Designing a minibinder for the repressor LexA

Target, the bacterial repressor LexA: MSKDIKLTQKQEEFFNVLADYIRREKIPPTNREILKTMGLKSPRSVAQYLDVLEEGGYIQRGKGARNIKIIKSPYDNSNSGKTIKVPILGYVPCGAPFLAEENIESCVVVSEKIAKPPYKYFMLRTVGDSMNKAGINDGDLVLVRQQMTANSGDIVVALIDDEATIKQLRLHKDYITLEPNSTNADHCPIVLERDFRIQGVVVRSMPEL

Starting binder: PPPPPPPPYPVEVAVIELGGFTIRLFRNPGGSYSFKAKRLDGSPLTPEEEEEAEEAAVEEIRKVREAEAQ

Computed backbone of the complex, before any changes:
């Protein structure tokens, strides 16, 4: 059965990561390895993505633990990209070292088209709904580019009282605000000095399902 | 004796009444501020009213900081 299913952005990202895993490791992952590598919370989420990819003709699944075969290449254009491993952090530390092993829960493989060199990246699992109007929902993973400054309108990760928060940054002449973008009116904007340093800029979110 | 450490939670430091809505200003333990603007009836502020609330909160922060610098 031939199906011409166009993937959503998140489904395409999942497919790219899966294909990169197979290319690098030379062996298809198990569903458990996909769950860990992709930073997904639920085996149901893995199954749903794989079902969509198989329905669309992007993969074929056989029998056995390592049953995935790529049919349509996600890199079937002149812009096929490399991948990098991006750590998922349990918390954002106030100082260095930022990527100490005890802070790293797991890793996710991400295309260099999304996680562009020479920047350093990390992921956080979001809690709450302060940014749900920006498409960042409770339990999503966010890909964060490490940097200390951002442009007005960027979604940023900041440490407020030693806790990581994700907000939309607005620059003013003498101050900055970190603003929620949420259907929940209980979230509060935060006012900071103009020279405040952020932890990074959110470049992508990924659903957990 | 040294002053006591600030509380480990946000503390309300001002309430500002402006144009039919109120602004509650909080000081966070690390020294940043947050604010919340609401009408008594819970209806949403317009974008212009939200900007007005922000400006009022910033002005009040300046007053609080000046008082603390005494």
């Amino acid at each position: 059965m031939s199906k011409d299913i166009k993937l959503t952005q998140k489904q395409e990202e999942f497919f790219n990561v899966l294909a990169d895993y197979i290319r690098r490791e030379k062996i298809p992952p198990t569903n458990r390895e996909i769950l860990k590598t992709m930073g997904l919370k639920s085996p149901r989420s893995v199954a749903q993505y794989l079902d969509v990819l198989e329905e669309g003709g992007y993969i074929q699944r056989g029998k056995g633990a390592r049953n995935i075969k790529i049919i349509k290449s996600p890199y079937d254009n002149s812009n096929s990209g490399k991948t990098i491993k991006v750590p998922i952090l349990g918390y954002v530390p106030c100082g260095a070292p930022f990527l100490a092993e005890e802070n790293i829960e797991s890793c996710v493989v991400v295309s260099e088209k999304i996680a562009k060199p020479p920047y350093k990246y990390f992921m956080l699992r979001t809690v709450g709904d302060s940014m749900n109007k920006a498409g960042i929902n409770d339990g999503d993973l966010v890909l964060v580019r490490q940097q200390m400054t951002a442009n007005s309108g960027d979604i940023v990760v900041a440490l407020i009282d030693d806790e990581a928060t994700i907000k939309q940054l607005r620059l003013h002449k003498d101050y900055i605000t970190l603003e929620p973008n949420s259907t929940n009116a209980d979230h509060c904007p935060i006012v900071l000095e103009r020279d405040f340093r952020i932890q990074g800029v959110v470049v992508r979110s990924m659903p957990e399902l | 004796p040294p002053p006591p450490p600030p509380p480990p939670y946000p503390v309300e430091v001002a309430v500002i009444e402006l144009g039919g809505f109120t602004i509650r200003l909080f000081r966070n333990p690390g020294g940043s501020y947050s604010f919340k603007a609401k009408r008594l009836d819970g209806s949403p502020l317009t974008p212009e009213e939200e900007e007005e609330a922000e400006e009022a909160a910033v002005e009040e922060i300046r007053k609080v900081r000046e008082a603390e610098a005494q």

All structures and outcomes here are computed predictions, and none comes from an experiment.

What does p.Val58Phe, in the binder's helix, do to the starting design, our initial baseline?

Prediction: The candidate ranks lower and is dropped. Val58 rests against the target's Tyr175, but with phenylalanine there the model cannot place the binder reliably. The contacts leave the cause unexplained.

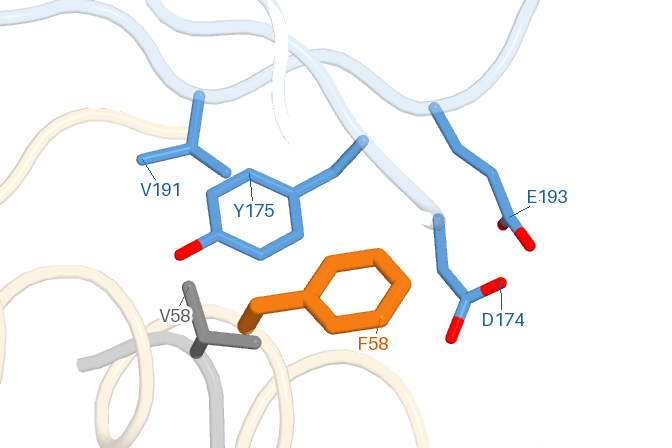
p.Val58Phe near the target's Asp174, Tyr175, Val191 and Glu193, with old side chains gray, new ones orange and target residues blue. These views use one predicted model apiece and draw its polar contacts as dashes; only those that persist from model to model count as bonds in the text.

How does the baseline take p.Tyr33His in its third strand, with p.Val58Ala and p.Arg65Met in the helix?

Prediction: The set is harmful, and the pose becomes uncertain. In the baseline, Tyr33 pairs backbone to backbone with the target's Val191, and Arg65 forms a salt bridge with its Glu193. Methionine lacks that charge and alanine offers Tyr175 less surface, so several causes are possible.

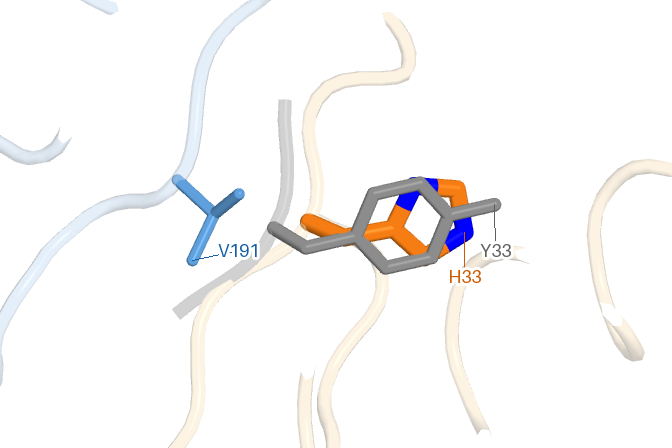
p.Tyr33His by the target's Val191, overlaid on the earlier pose.

What if the third strand receives p.Tyr33Leu and p.Phe35Leu?

Prediction: This candidate ranks lower, with no dependable placement. Phe35 normally hydrogen-bonds to the backbone of the target's Pro189 and covers Pro189 and Val191. Leucine is also hydrophobic, but may fill this space less well than a ring.

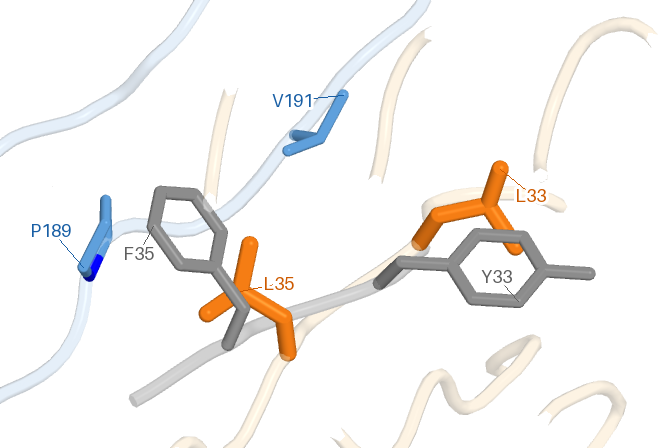
p.Phe35Leu and p.Tyr33Leu beside the target's Pro189 and Val191.

How do the helix mutations p.Ile61Met and p.Arg65Lys fare?

Prediction: They rank higher and form the new baseline. Flexible Met61 keeps isoleucine's contact with the target's Val191 and also reaches Glu193. Lys65 preserves the salt bridge to Glu193, which the binder's Arg62 now joins. The target's Asp161 trades the binder's Pro29 and Gly30 for a hydrogen bond from the Ser32 backbone. Neither mutation can be credited alone.

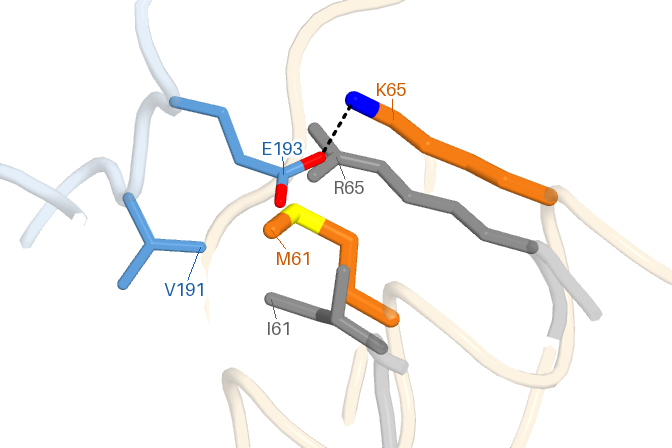
p.Ile61Met and p.Arg65Lys with the target's Val191 and Glu193.

What follows from p.Asn28Leu in the second strand and p.Glu55Asp in the helix?

Prediction: The pair is very harmful, leaving the binder without a credible pose. Asn28 only grazes the target's Asp161, and Glu55 its Tyr175, so these faint contacts do not explain the drop. Aspartate's poorer fit to helices might contribute.

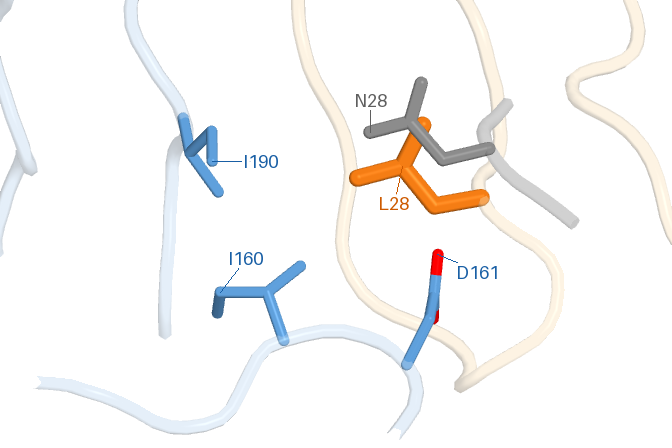
p.Asn28Leu near the target's Ile160, Asp161 and Ile190.

What happens to the third strand with p.Tyr33Leu, p.Phe35Val and p.Lys36Tyr?

Prediction: The candidate ranks far lower and cannot be positioned with confidence. The original residues run along the target's Val191, Pro189 and Cys188. Replacing both rings while adding bulk beside Cys188 may spoil that fit.

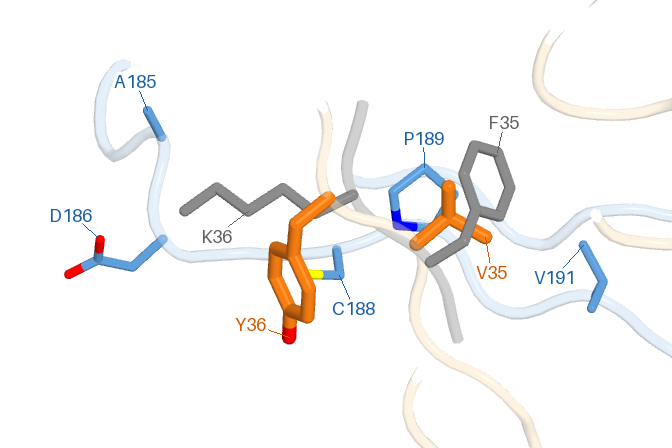
p.Lys36Tyr and p.Phe35Val overlaid on the earlier pose, by the target's Cys188, Pro189 and Val191.

What does p.Val58Phe do now that the baseline carries Met61 and Lys65?

Prediction: It ranks far higher and is carried forward. Valine touches the target's Tyr175 and Val191, while the broad ring extends to Asp174 and Glu193 too. The binder's Glu55 gains packing and a backbone hydrogen bond with Tyr175, although Met61 leaves Glu193 and Arg62 loses its bridge to Asp174. The same mutation was harmful earlier, so its value appears to depend on its helix neighbours.

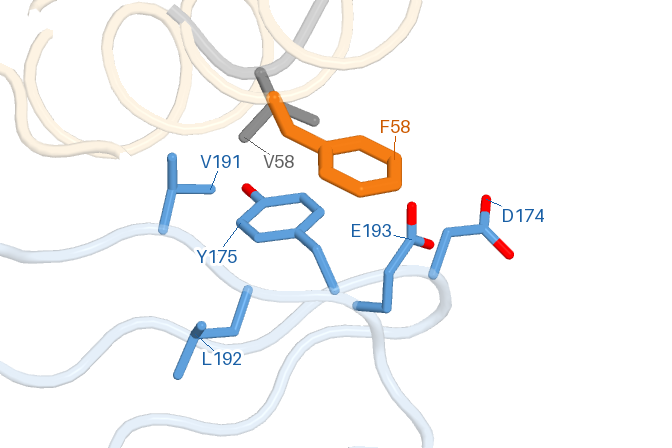
p.Val58Phe among the target's Asp174, Tyr175, Val191 and Glu193.

Where does p.Leu25Asn in the second strand, with p.Glu54Arg in the helix, leave the design?

Prediction: It ranks about level, and the baseline stays. Glu54 bridges to the target's Arg170 but lies near its negative Glu179. Arginine reverses this, bridging to Glu179 while crowding the positive Arg170, so the effects may cancel. The binder's Glu51 takes over hydrogen bonding to the target's His172, and Asn25 gives up only a marginal touch on Val191.

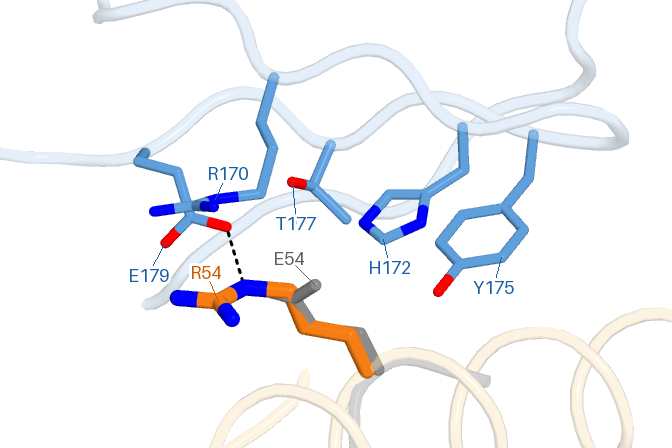
p.Glu54Arg with the target's Arg170, His172, Tyr175 and Glu179.

What comes of combining p.Phe35Glu in the strand with p.Glu51Phe and p.Glu55Trp in the helix?

Prediction: The combination is severely harmful, and no trustworthy pose emerges. A charge replaces the ring covering the target's nonpolar Pro189 and Val191, while large rings replace the glutamates near its His172 and Tyr175. Either change could upset the fit.

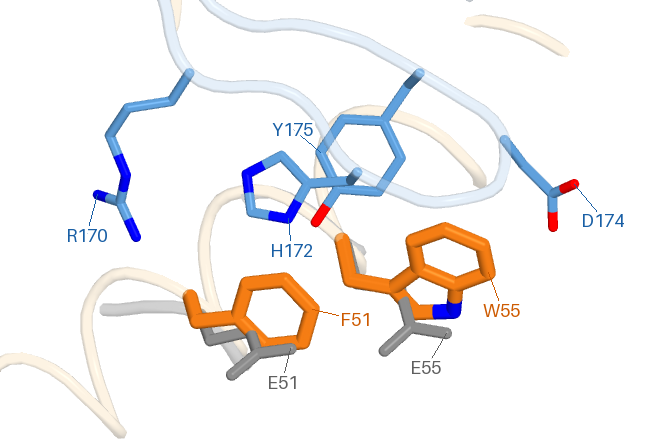
p.Glu55Trp and p.Glu51Phe overlaid on the earlier pose, near the target's His172 and Tyr175.

How does the strand respond to p.Tyr33His with p.Phe35Leu?

Prediction: The ranking falls a long way, and the binder's placement is unresolved. Both new residues could still make the backbone bonds to the target's Val191 and Pro189, which suggests that side chains help hold this strand in place.

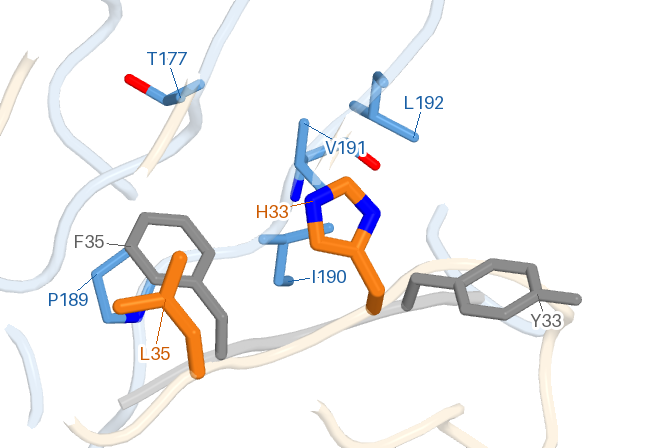
p.Phe35Leu and p.Tyr33His overlaid on the earlier pose, along the target's Pro189, Ile190 and Val191.

What about p.Pro1Gln and p.Pro2Asn in the N-terminal tail, together with p.Glu54Ser?

Prediction: The trio is helpful and becomes the baseline. Ser54 gives up glutamate's bonds to the target's Arg170 and His172, but hydrogen-bonds to Tyr175 and ends the clash of charges with Glu179. The binder's Glu51 picks up His172. The tail makes no lasting target contact before or after, so serine is the likeliest contributor, though it is not tested alone.

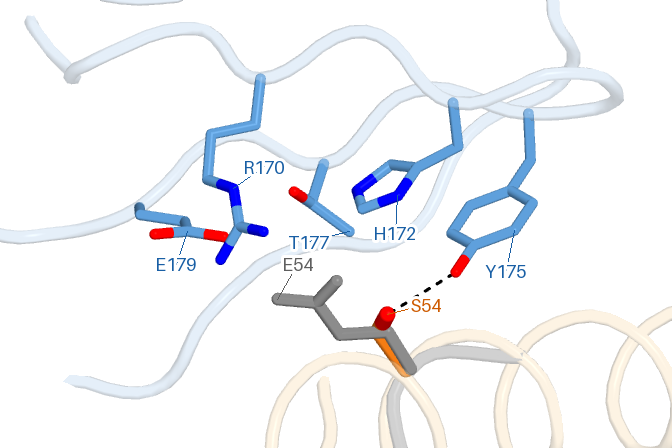
p.Glu54Ser near the target's Arg170, His172, Tyr175 and Glu179.

How do p.Tyr33Trp, p.Phe58Leu and p.Arg62Lys compare with this baseline?

Prediction: They rank lower. Trp33 retains the backbone pairing with the target's Val191, but the smaller Leu58 no longer reaches Asp174 or Glu193, and Lys62 loses arginine's bridge to Glu193. The binder's Met61 also slips off Val191. A looser helix fit is a plausible cause.

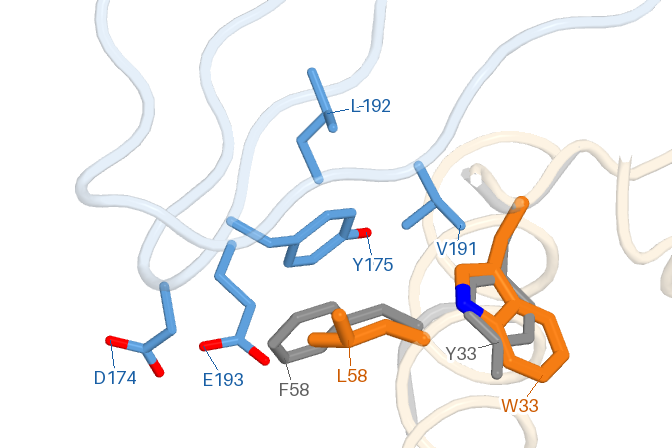
p.Phe58Leu and p.Tyr33Trp by the target's Asp174, Tyr175, Val191 and Glu193.

What is the effect of p.Lys36Glu in the strand and p.Arg62Ile in the helix?

Prediction: They are harmless, but are not adopted. Glu36 only brushes the target's Cys188, where lysine packed, and Ile62 leans on Glu193 in place of a salt bridge. That bridge therefore seems dispensable here.

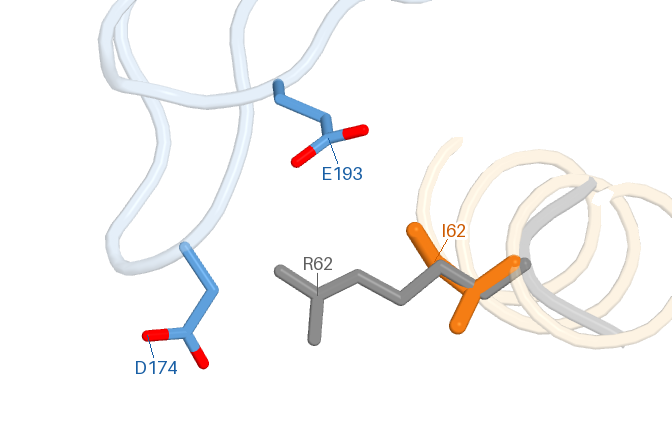
p.Arg62Ile beside the target's Asp174 and Glu193.

What if the helix takes p.Glu55Lys, p.Phe58Arg and p.Lys65Tyr?

Prediction: The candidate ranks below the baseline. Arg58 forms salt bridges with the target's Asp174 and Glu193 and still lies against Tyr175 and Val191. Lys55 keeps the backbone bond to Tyr175 but loses the packing, and Tyr65 drops lysine's by now faint contact with Glu193. The new bridges apparently do not offset the other changes.

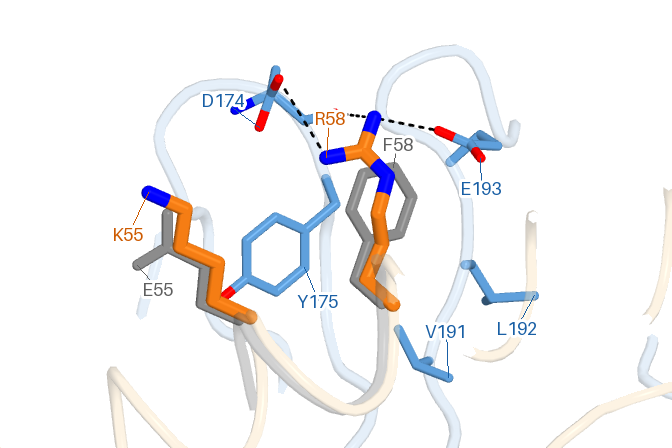
p.Phe58Arg and p.Glu55Lys near the target's Asp174, Tyr175 and Glu193.

How do p.Gly31Leu and p.Ser32Glu, at the start of the third strand, fare with p.Lys65Arg?

Prediction: They are strongly harmful. Ser32 hydrogen-bonds to the target's Asp161 through backbone and side chain, whereas Glu32 only rests on Ile160, perhaps repelled by the aspartate. Leu31 loses glycine's slight touch on Asp161 and may strain the adjoining turn. Arg65 bridges to the target's Glu193 without rescuing the candidate.

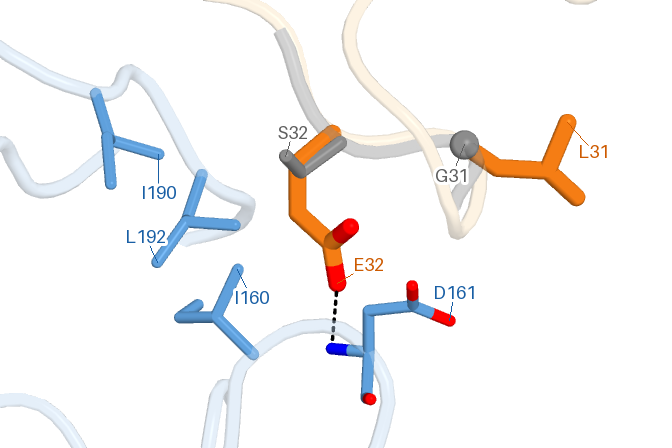
p.Ser32Glu and p.Gly31Leu near the target's Ile160 and Asp161.

What do p.Pro7Ala in the tail and p.Val11Ala in the first strand change?

Prediction: The ranking is essentially unchanged, as is the baseline. Neither position holds a steady contact with the target, with either side chain.

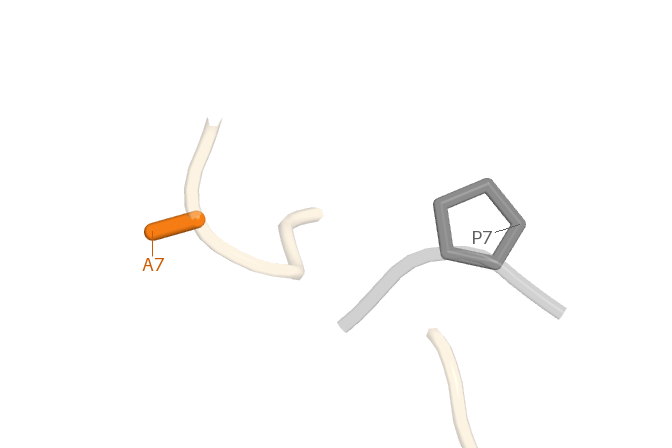
p.Pro7Ala, with the old binder overlaid on the new pose and no target residue near enough to draw.

What results from p.Tyr33Phe with p.Phe58Val?

Prediction: The pair is harmless, and the baseline is retained. Phe33 maintains the backbone pairing with the target's Val191, while Val58 touches only Tyr175. The binder's Met61 regains Glu193, and Arg62 gains a salt bridge and a hydrogen bond to Asp174, which may compensate for the missing ring.

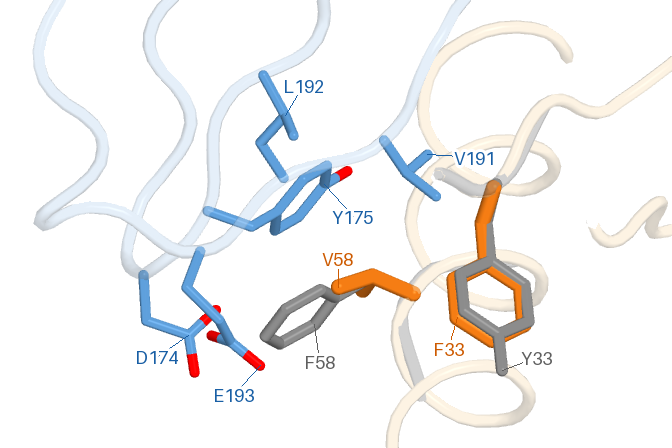
p.Phe58Val and p.Tyr33Phe with the target's Asp174, Tyr175, Val191 and Glu193.

What does p.Phe35Ser do by itself?

Prediction: It ranks lower. Serine keeps the backbone bond to the target's Pro189 but no longer covers Pro189 and Val191, and the binder's Ser54 loses its hydrogen bond to Tyr175. This isolated mutation suggests that strand pairing needs the ring's hydrophobic packing too.

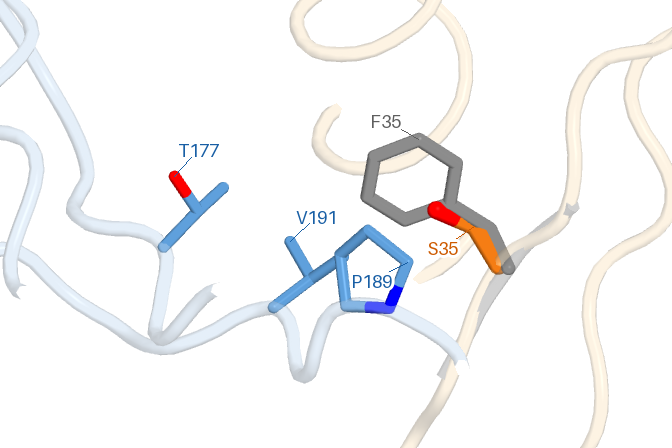
p.Phe35Ser beside the target's Thr177, Pro189 and Val191.

The best design carries p.Pro1Gln, p.Pro2Asn, p.Glu54Ser, p.Val58Phe, p.Ile61Met and p.Arg65Lys. It ranks far above the start, with a confidently predicted interface.

Final binder: QNPPPPPPYPVEVAVIELGGFTIRLFRNPGGSYSFKAKRLDGSPLTPEEEEEASEAAFEEMRKVKEAEAQ

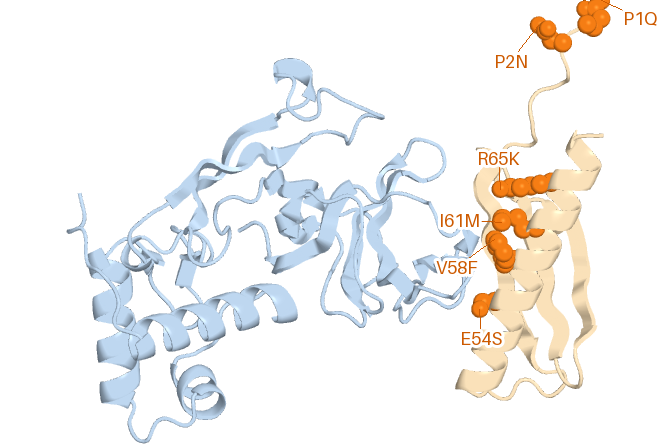
The final complex, with the target pale blue, the binder pale orange and side chains that differ from the start as orange spheres.

For LexA, the predictions favor a binder strand paired with the target's Pro189 and Val191. On that strand they favor a small, polar Ser32 for the target's Asp161, tyrosine or phenylalanine at 33, and above all Phe35, since every candidate replacing it ranks lower.

On the helix, they favor a small, uncharged hydrogen-bonding residue at 54 for the target's Tyr175, with Glu55 packed alongside and Glu51 reaching its His172. Phe58 suits the patch around Tyr175 and Val191 when Met61 and Lys65 are present, although valine with Phe33 does about as well. Salt bridges to the target's Glu193 appear less important than packing. The changes to avoid are stripping the strand of its rings and, on evidence from combined mutations only, placing bulk and negative charge beside Asp161 or large rings at binder positions 51 and 55.